# Reshaping a nanobody against a Nitrososphaera output domain

The target was an output domain-containing protein from the archaeon Nitrososphaera, possibly just one domain of it. Its site was largely helical and hydrophobic, and the binder was a nanobody of 125 residues.

Target sequence: MVDAETLAEAILDSLKEIFGPPVFHSLMELIAEDYLGEMDARTAIIERPDLFERAFVGLLGEAGKKILADICEGLCAEFLLDENAADLKTGDLAECMAIIIPKS

Starting nanobody: QVQLVESGGGSVQAGGSLRLSCAASGYTFSDYASGWFRQAPGKEREGVAALYFGGSFKYYADSVKGRFTVSLDNAKNTVYLQMNSLKPEDTALYYCAAKDLSSAYGNLFDNADYWGQGTQVTVSA

Structure prediction before any mutation:
């Protein structure tokens, strides 16, 4: 089953592919230092995805929203069993993660 | 058709400055990552600086932070690299490059779509 740590790693891997390692690390460092206080990006995605998204979109604007929406769409397609999972709409990282992580 | 043409290279003494220009045509800066690479003789090509999303985010390699500034002029369709406090180790062939972000993701420095021909920068001790 998928948990928040697994999703956080998938999200970070997707961002690393989009930007490449040196740019990705620079971007994550900037977000953490300027927007997340003492929380690093991975911990923010796991514990406060709403805060991570606000920081990411605050820095990158509309491009940031589109990037996270595309990642969410891909996560739904990868981690949900329904063949129509890629059609699920979510504009919110926290909602995307809540949909994918099963409740017990 | 995307085209990139670099200019502004030359010879300068250490501590000097140069400004490189990359005249771009056939694309919109907001849809592309645009940046600069360099390659010294006998070394691998390395990414130097880039701007994303029309300048909303800028990246610099550690070796040039605080000395180089990447910028753009939308009216002239031109990307600039301002190089200050130049060192002999900055000597290289400098390339402008671009990556289309509107149709597919991929990183500029590993998978650029378009390249200029390069302009030589030589820094004397």
């Amino acid at each position: 089953m998928v948990d928040a740590e697994t999703l956080a790693e998938a999200i970070l891997d997707s961002l690393k592919e989009i930007f490449g390692p040196p740019v990705f690390h620079s971007l994550m460092e900037l977000i953490a230092e300027d927007y997340l206080g003492e929380m690093d990006a991975r911990t923010a995605i796991i514990e406060r995805p709403d805060l991570f998204e606000r920081a990411f979109v605050g820095l990158l604007g509309e491009a940031g929203k589109k990037i996270l929406a595309d990642i969410c769409e891909g996560l739904c397609a990868e981690f949900l069993l329904d063949e129509n999972a890629a059609d699920l709409k979510t504009g919110d990282l926290a909602e995307c993660m809540a949909i994918i992580i099963p409740k017990s | 058709q995307v085209q990139l043409v670099e200019s502004g290279g030359g010879s300068v003494q250490a501590g000097g400055s140069l400004r490189l220009s990359c005249a771009a045509s056939g694309y919109t800066f907001s849809d592309y990552a645009s940046g600069w690479f360099r390659q010294a003789p006998g070394k691998e090509r390395e990414g130097v600086a880039a701007l994303y999303f029309g300048g909303s985010f800028k990246y610099y390699a550690d070796s040039v932070k605080g000395r180089f500034t990447v910028s753009l002029d939308n009216a002239k369709n031109t990307v600039y690299l301002q190089m200050n406090s130049l060192k002999p180790e900055d000597t290289a062939l400098y390339y402008c490059a671009a990556k289309d972000l509107s149709s597919a993701y991929g990183n500029l420095f590993d998978n650029a779509d378009y390249w200029g021909q390069g302009t030589q920068v030589t820094v004397s001790a």

Numbering runs sequentially along each chain, without an antibody scheme. Every structure and binding verdict here was computed, not measured.

The site took in the target's E17 to V23, with G20 in a loop, along with S26, L27, L30, L59, L60, A63 and I67. The nanobody initially met it with Y52, F53, F57 and Y59 from its CDR2 loop and Y105, N107 and F109 from CDR3. Each round made swaps in the nanobody and was compared with the parent sequence, the best design up to that point.

1. S56Q+Y59E+F109Y was flagged for a predicted loss of affinity. In the parent, the binder's Y59 lay across the target's P22, V23 and S26, F109 touched V23, and S56 grazed L59. The variant had no reliable pose. A charged glutamate may have suited that greasy surface poorly, though the three swaps could not be separated.

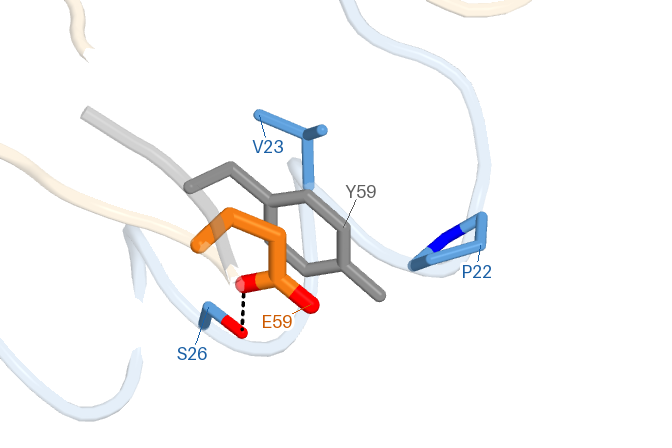
Y59E beside the target's P22, V23 and S26, with the old side chain gray, the new one orange and target residues blue. These views use one predicted model apiece and draw its polar contacts as dashes; a bond that most other predictions lack is treated as absent in the text.

2. Against the target, Y52S+F53Q made for a much worse predicted binder. Y52 had rested on the target's F19 and V23, and F53 on F19, L60 and A63. With both rings replaced by smaller polar groups, the model could not place the nanobody with confidence, plausibly because too little hydrophobic surface remained to cover that patch.

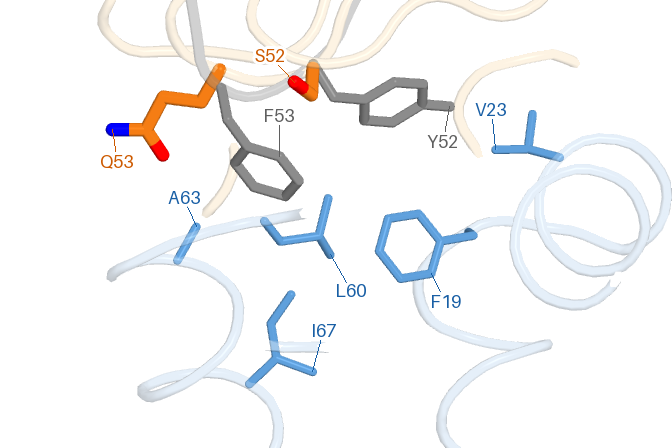
F53Q and Y52S laid onto the parent's pose, near the target's F19, V23, L60, A63 and I67.

3. The modelled interaction between the target and the F57W+Y105V+N107Q variant suffered badly. F57 had sat against the target's V23, L27 and L30, and N107 against F19 and G20, while Y105 touched I18 and hydrogen-bonded to D70. No convincing complex emerged. Valine could not supply that hydrogen bond, and tryptophan may have been too bulky, but neither was tested alone.

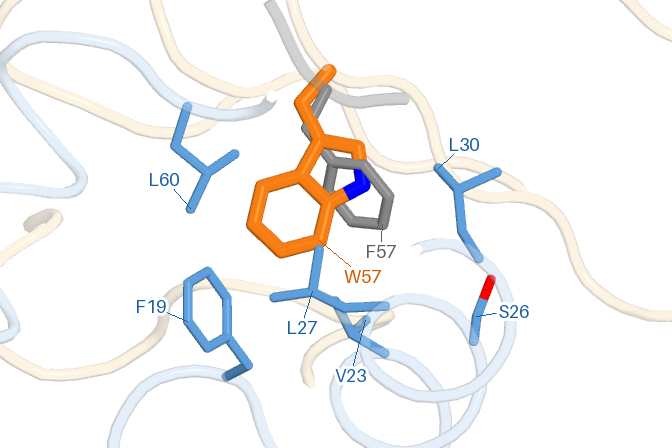
F57W laid onto the parent's pose, among the target's F19, V23, S26, L27, L30 and L60.

4. When Y52T was introduced, the computed verdict for binding was impairment. This single swap removed the ring that had met the target's F19 and V23, and the pose became uncertain. Threonine probably could not reach as far, which would also fit the serine in round 2.

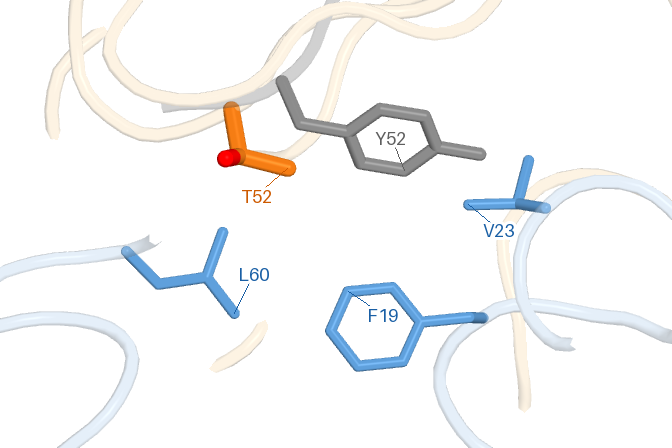
Y52T near the target's F19, V23 and L60.

5. Y59F+Y105E+N107P drew a flag for lower predicted affinity, with no dependable pose. Phenylalanine kept a ring for the target's P22, V23 and S26. Glutamate, however, put a negative charge where Y105 had bonded to the target's acidic D70, and proline restricted the binder's backbone beside F19 and G20. Either CDR3 swap could have done harm.

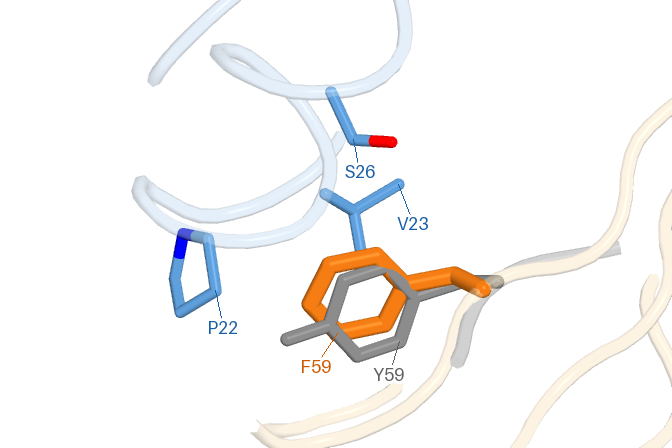
Y59F with the target's P22, V23 and S26.

6. F53P+F57Y+F109M gave what was expected to be a worse binder. The three phenylalanines had together covered the target's F19, V23, L27, L30, L60 and A63, and the variant's placement was unresolved. Proline offered less surface and tyrosine brought a hydroxyl toward leucines, but the cause remained open.

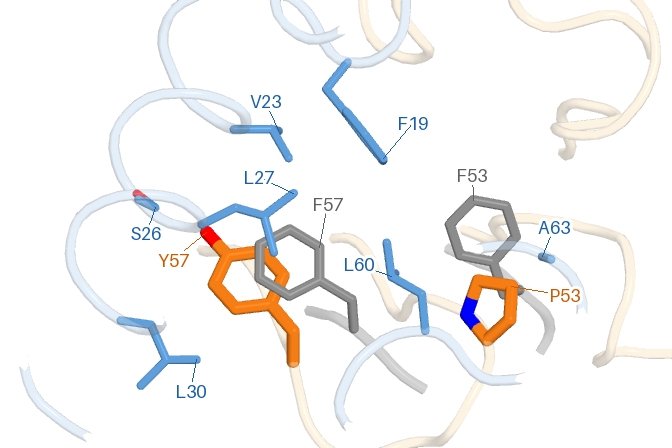
F57Y and F53P near the target's F19, V23, L27, L30, L60 and A63.

7. With F57L+D110E, the predicted interaction suffered, and no trustworthy pose was found. D110 had made no steady contact, so suspicion fell on the loss of F57 from the target's V23, L27 and L30. Leucine was still hydrophobic, but perhaps lacked the breadth to span them.

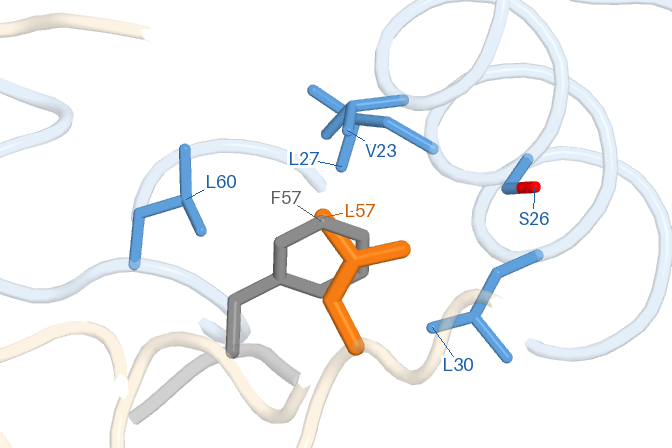
F57L facing the target's V23, S26, L27, L30 and L60.

8. For S56T+Y59R, the computed verdict was severe impairment. S56 had only brushed the target's L59, whereas the binder's Y59 had covered P22, V23 and S26. The nanobody no longer settled clearly on the site. Together with round 1, this suggested that either charge was unwelcome at position 59, although both rounds also altered position 56.

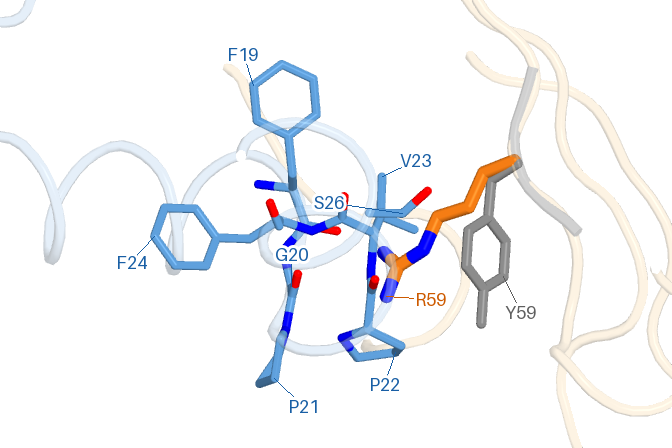
Y59R laid onto the parent's pose, beside the target's F19 to F24 and S26.

9. Y59F+G106Y+D110E was flagged for a large predicted gain in affinity, and became the parent sequence. F59 kept the tyrosine's contacts with the target's P22, V23 and S26, so the hydroxyl seemed dispensable. G106 had only skimmed E17 and I18, but Y106 nestled against I18, F19 and I67 and made a backbone-to-backbone hydrogen bond with I18. The longer E110 reached G20 and P21.

Neighboring contacts shifted too. Y105 picked up the target's E17, and N107 formed its own backbone bond with I18 while leaving F19 and G20; Y52 also lost F19. A new ring on exposed hydrophobic surface was an appealing explanation, but this round could not apportion credit.

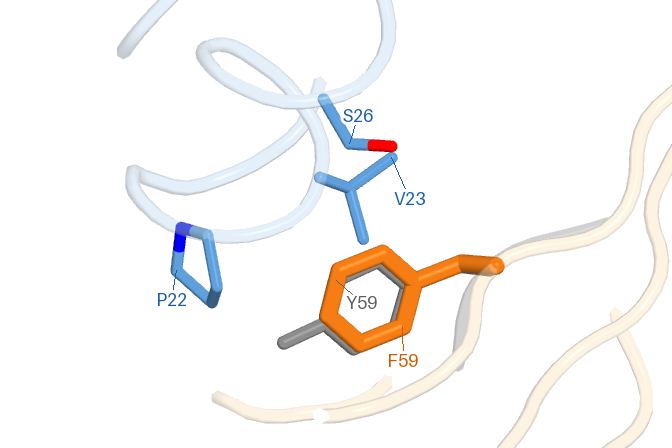
Y59F alongside the target's P22, V23 and S26.

10. F59L+N107S made for a far worse predicted binder, without a credible pose. Leucine removed the flat face that had lain over the target's P22, V23 and S26. Serine could in principle have kept N107's backbone bond to I18, so any harm from that swap may have come through loop shape.

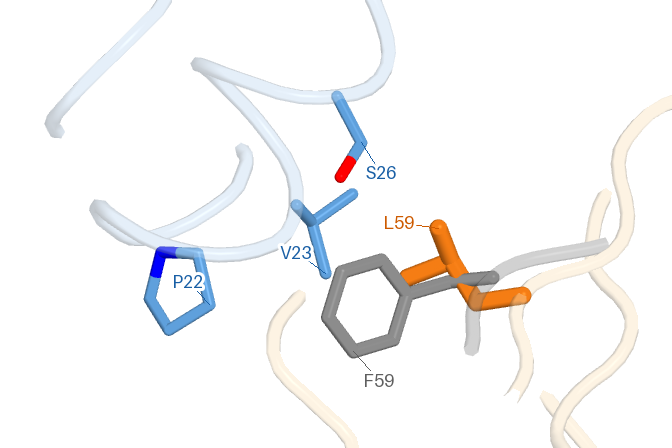
F59L next to the target's P22, V23 and S26.

11. The modelled interaction between the target and the S34T+Y105M variant was essentially unaffected, and the parent stayed. Position 34, in CDR1, made no steady contact before or after. M105 touched the target's E17 and I18 just as tyrosine had, suggesting that a flexible nonpolar chain could serve there.

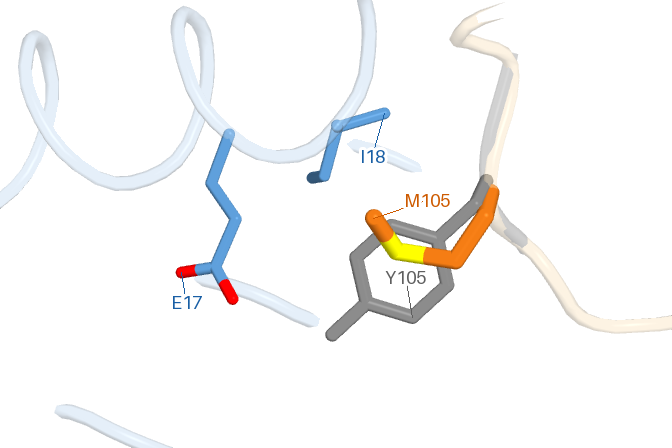
Y105M against the target's E17 and I18.

12. Once Y52W+A104V+Y106T was introduced, binding was predicted to be heavily impaired, and the pose was in doubt. Y106 had covered the target's I18, F19 and I67, which threonine was probably too short to do. The other swaps added bulk where Y52 met V23 and A104 grazed I18, so crowding was also possible.

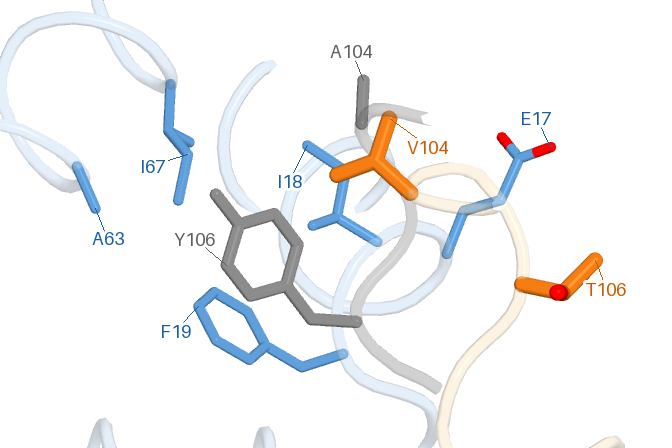
Y106T and A104V laid onto the parent's pose, near the target's E17, I18, F19, A63 and I67.

13. Y105M+F109L carried a flag for higher predicted affinity, and both swaps entered the parent sequence. M105 again held the target's E17 and I18. L109 touched P22 as well as the V23 that phenylalanine had met, while E110 lost P21. Since Y105M had appeared in the neutral round 11, a better-fitting leucine was the likelier cause, though S34T clouded that comparison.

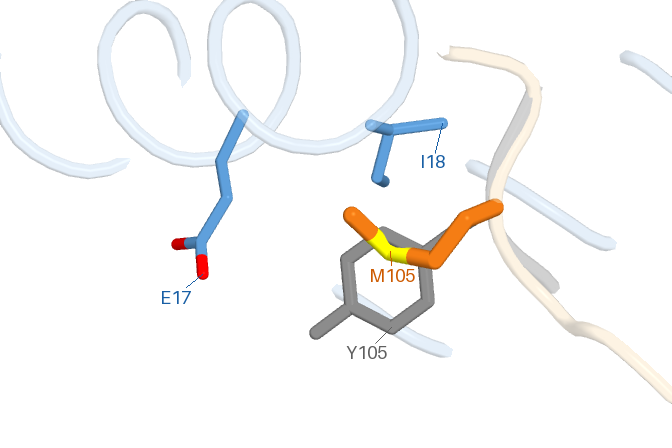
Y105M with the target's E17 and I18.

14. Y106L+N107R yielded a binder expected to be much worse, with no secure placement. Both positions had been backbone-bonded to the target's I18, and Y106 had also lain against F19 and I67. Leucine may have filled that space poorly, or the long, charged arginine may have disturbed the loop.

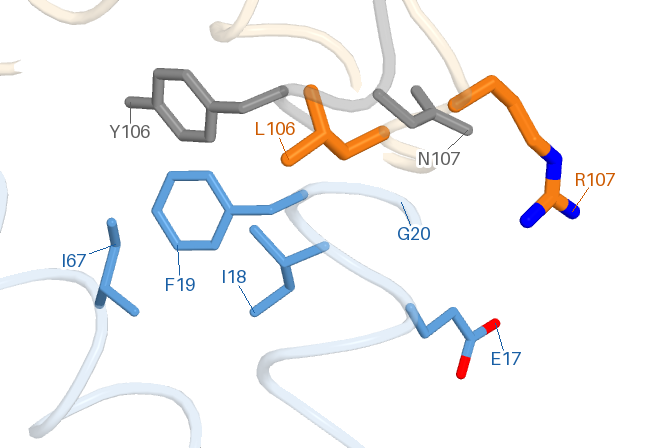
Y106L and N107R laid onto the parent's pose, by the target's E17, I18, F19, G20 and I67.

15. With Y106S, the computed interaction suffered greatly, and the model found no firm pose. Here the swap stood alone. Serine retained the backbone atoms needed to bond with the target's I18, so the missing ring against I18, F19 and I67 was the probable cause. That also fitted the results with threonine and leucine, and the lower-ranked glycine of the start.

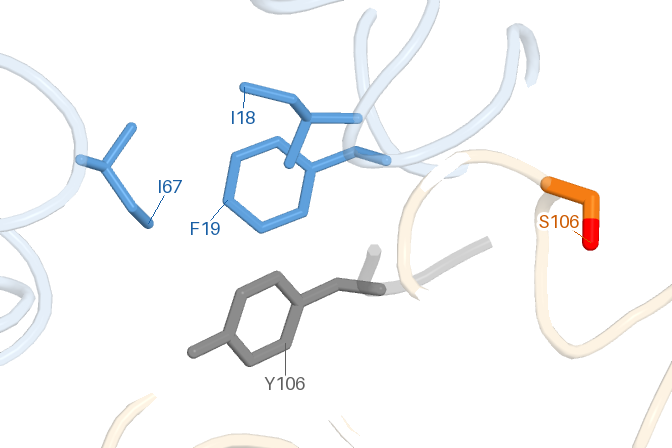
Y106S laid onto the parent's pose, near the target's I18, F19 and I67.

16. When A104G was introduced, the predicted verdict was improvement, and the swap was kept. Alanine and glycine alike only brushed the target's I18, while the binder's F53 lost contact with F19 and I67. The contacts did not explain the gain; glycine may have let CDR3 adopt an easier backbone shape.

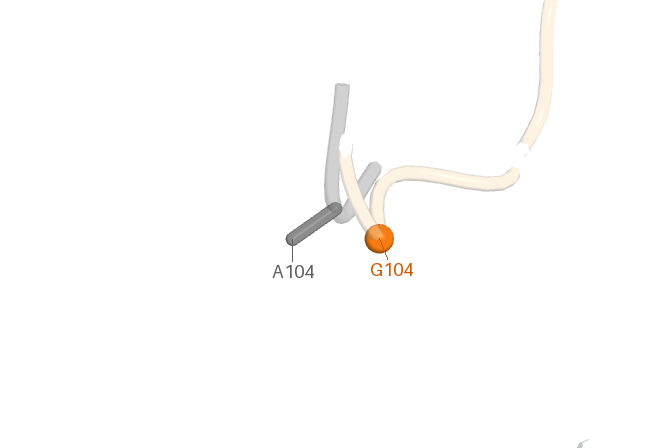
A104G, with no target residue close enough to be drawn.

The best design overall carried Y59F+A104G+Y105M+G106Y+F109L+D110E. It was predicted to bind far better than the start, with a confidently modelled interface.

Final nanobody: QVQLVESGGGSVQAGGSLRLSCAASGYTFSDYASGWFRQAPGKEREGVAALYFGGSFKFYADSVKGRFTVSLDNAKNTVYLQMNSLKPEDTALYYCAAKDLSSGMYNLLENADYWGQGTQVTVSA

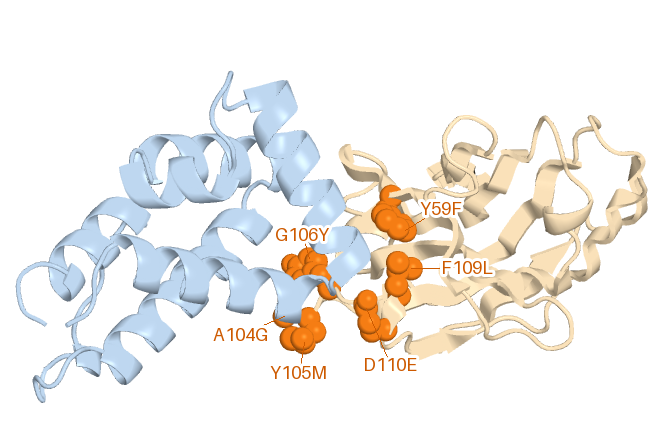
The whole final complex, with the target pale blue, the binder pale orange and side chains that differ from the start as orange spheres.

For this target, the predictions favored broad hydrophobic cover. In CDR2 that meant aromatic rings: the binder's Y52 on the target's V23, F53 on L60 and A63, F57 across V23, S26, L27 and L30, and F59 over P22, V23 and S26. In CDR3 they favored Y106 against I18, F19 and I67, with the backbones of Y106 and N107 bonded to I18. Around these sat glycine at 104, methionine or tyrosine at 105, leucine at 109 against P22 and V23, and glutamate at 110 beside G20.

The clearest things to avoid were small polar replacements for the binder's Y52 and Y106, each tested alone. On weaker evidence from combined swaps, the predictions also disfavored charge at 59, leucine in place of the rings at 57, 59 or 106, and replacing F53 or N107.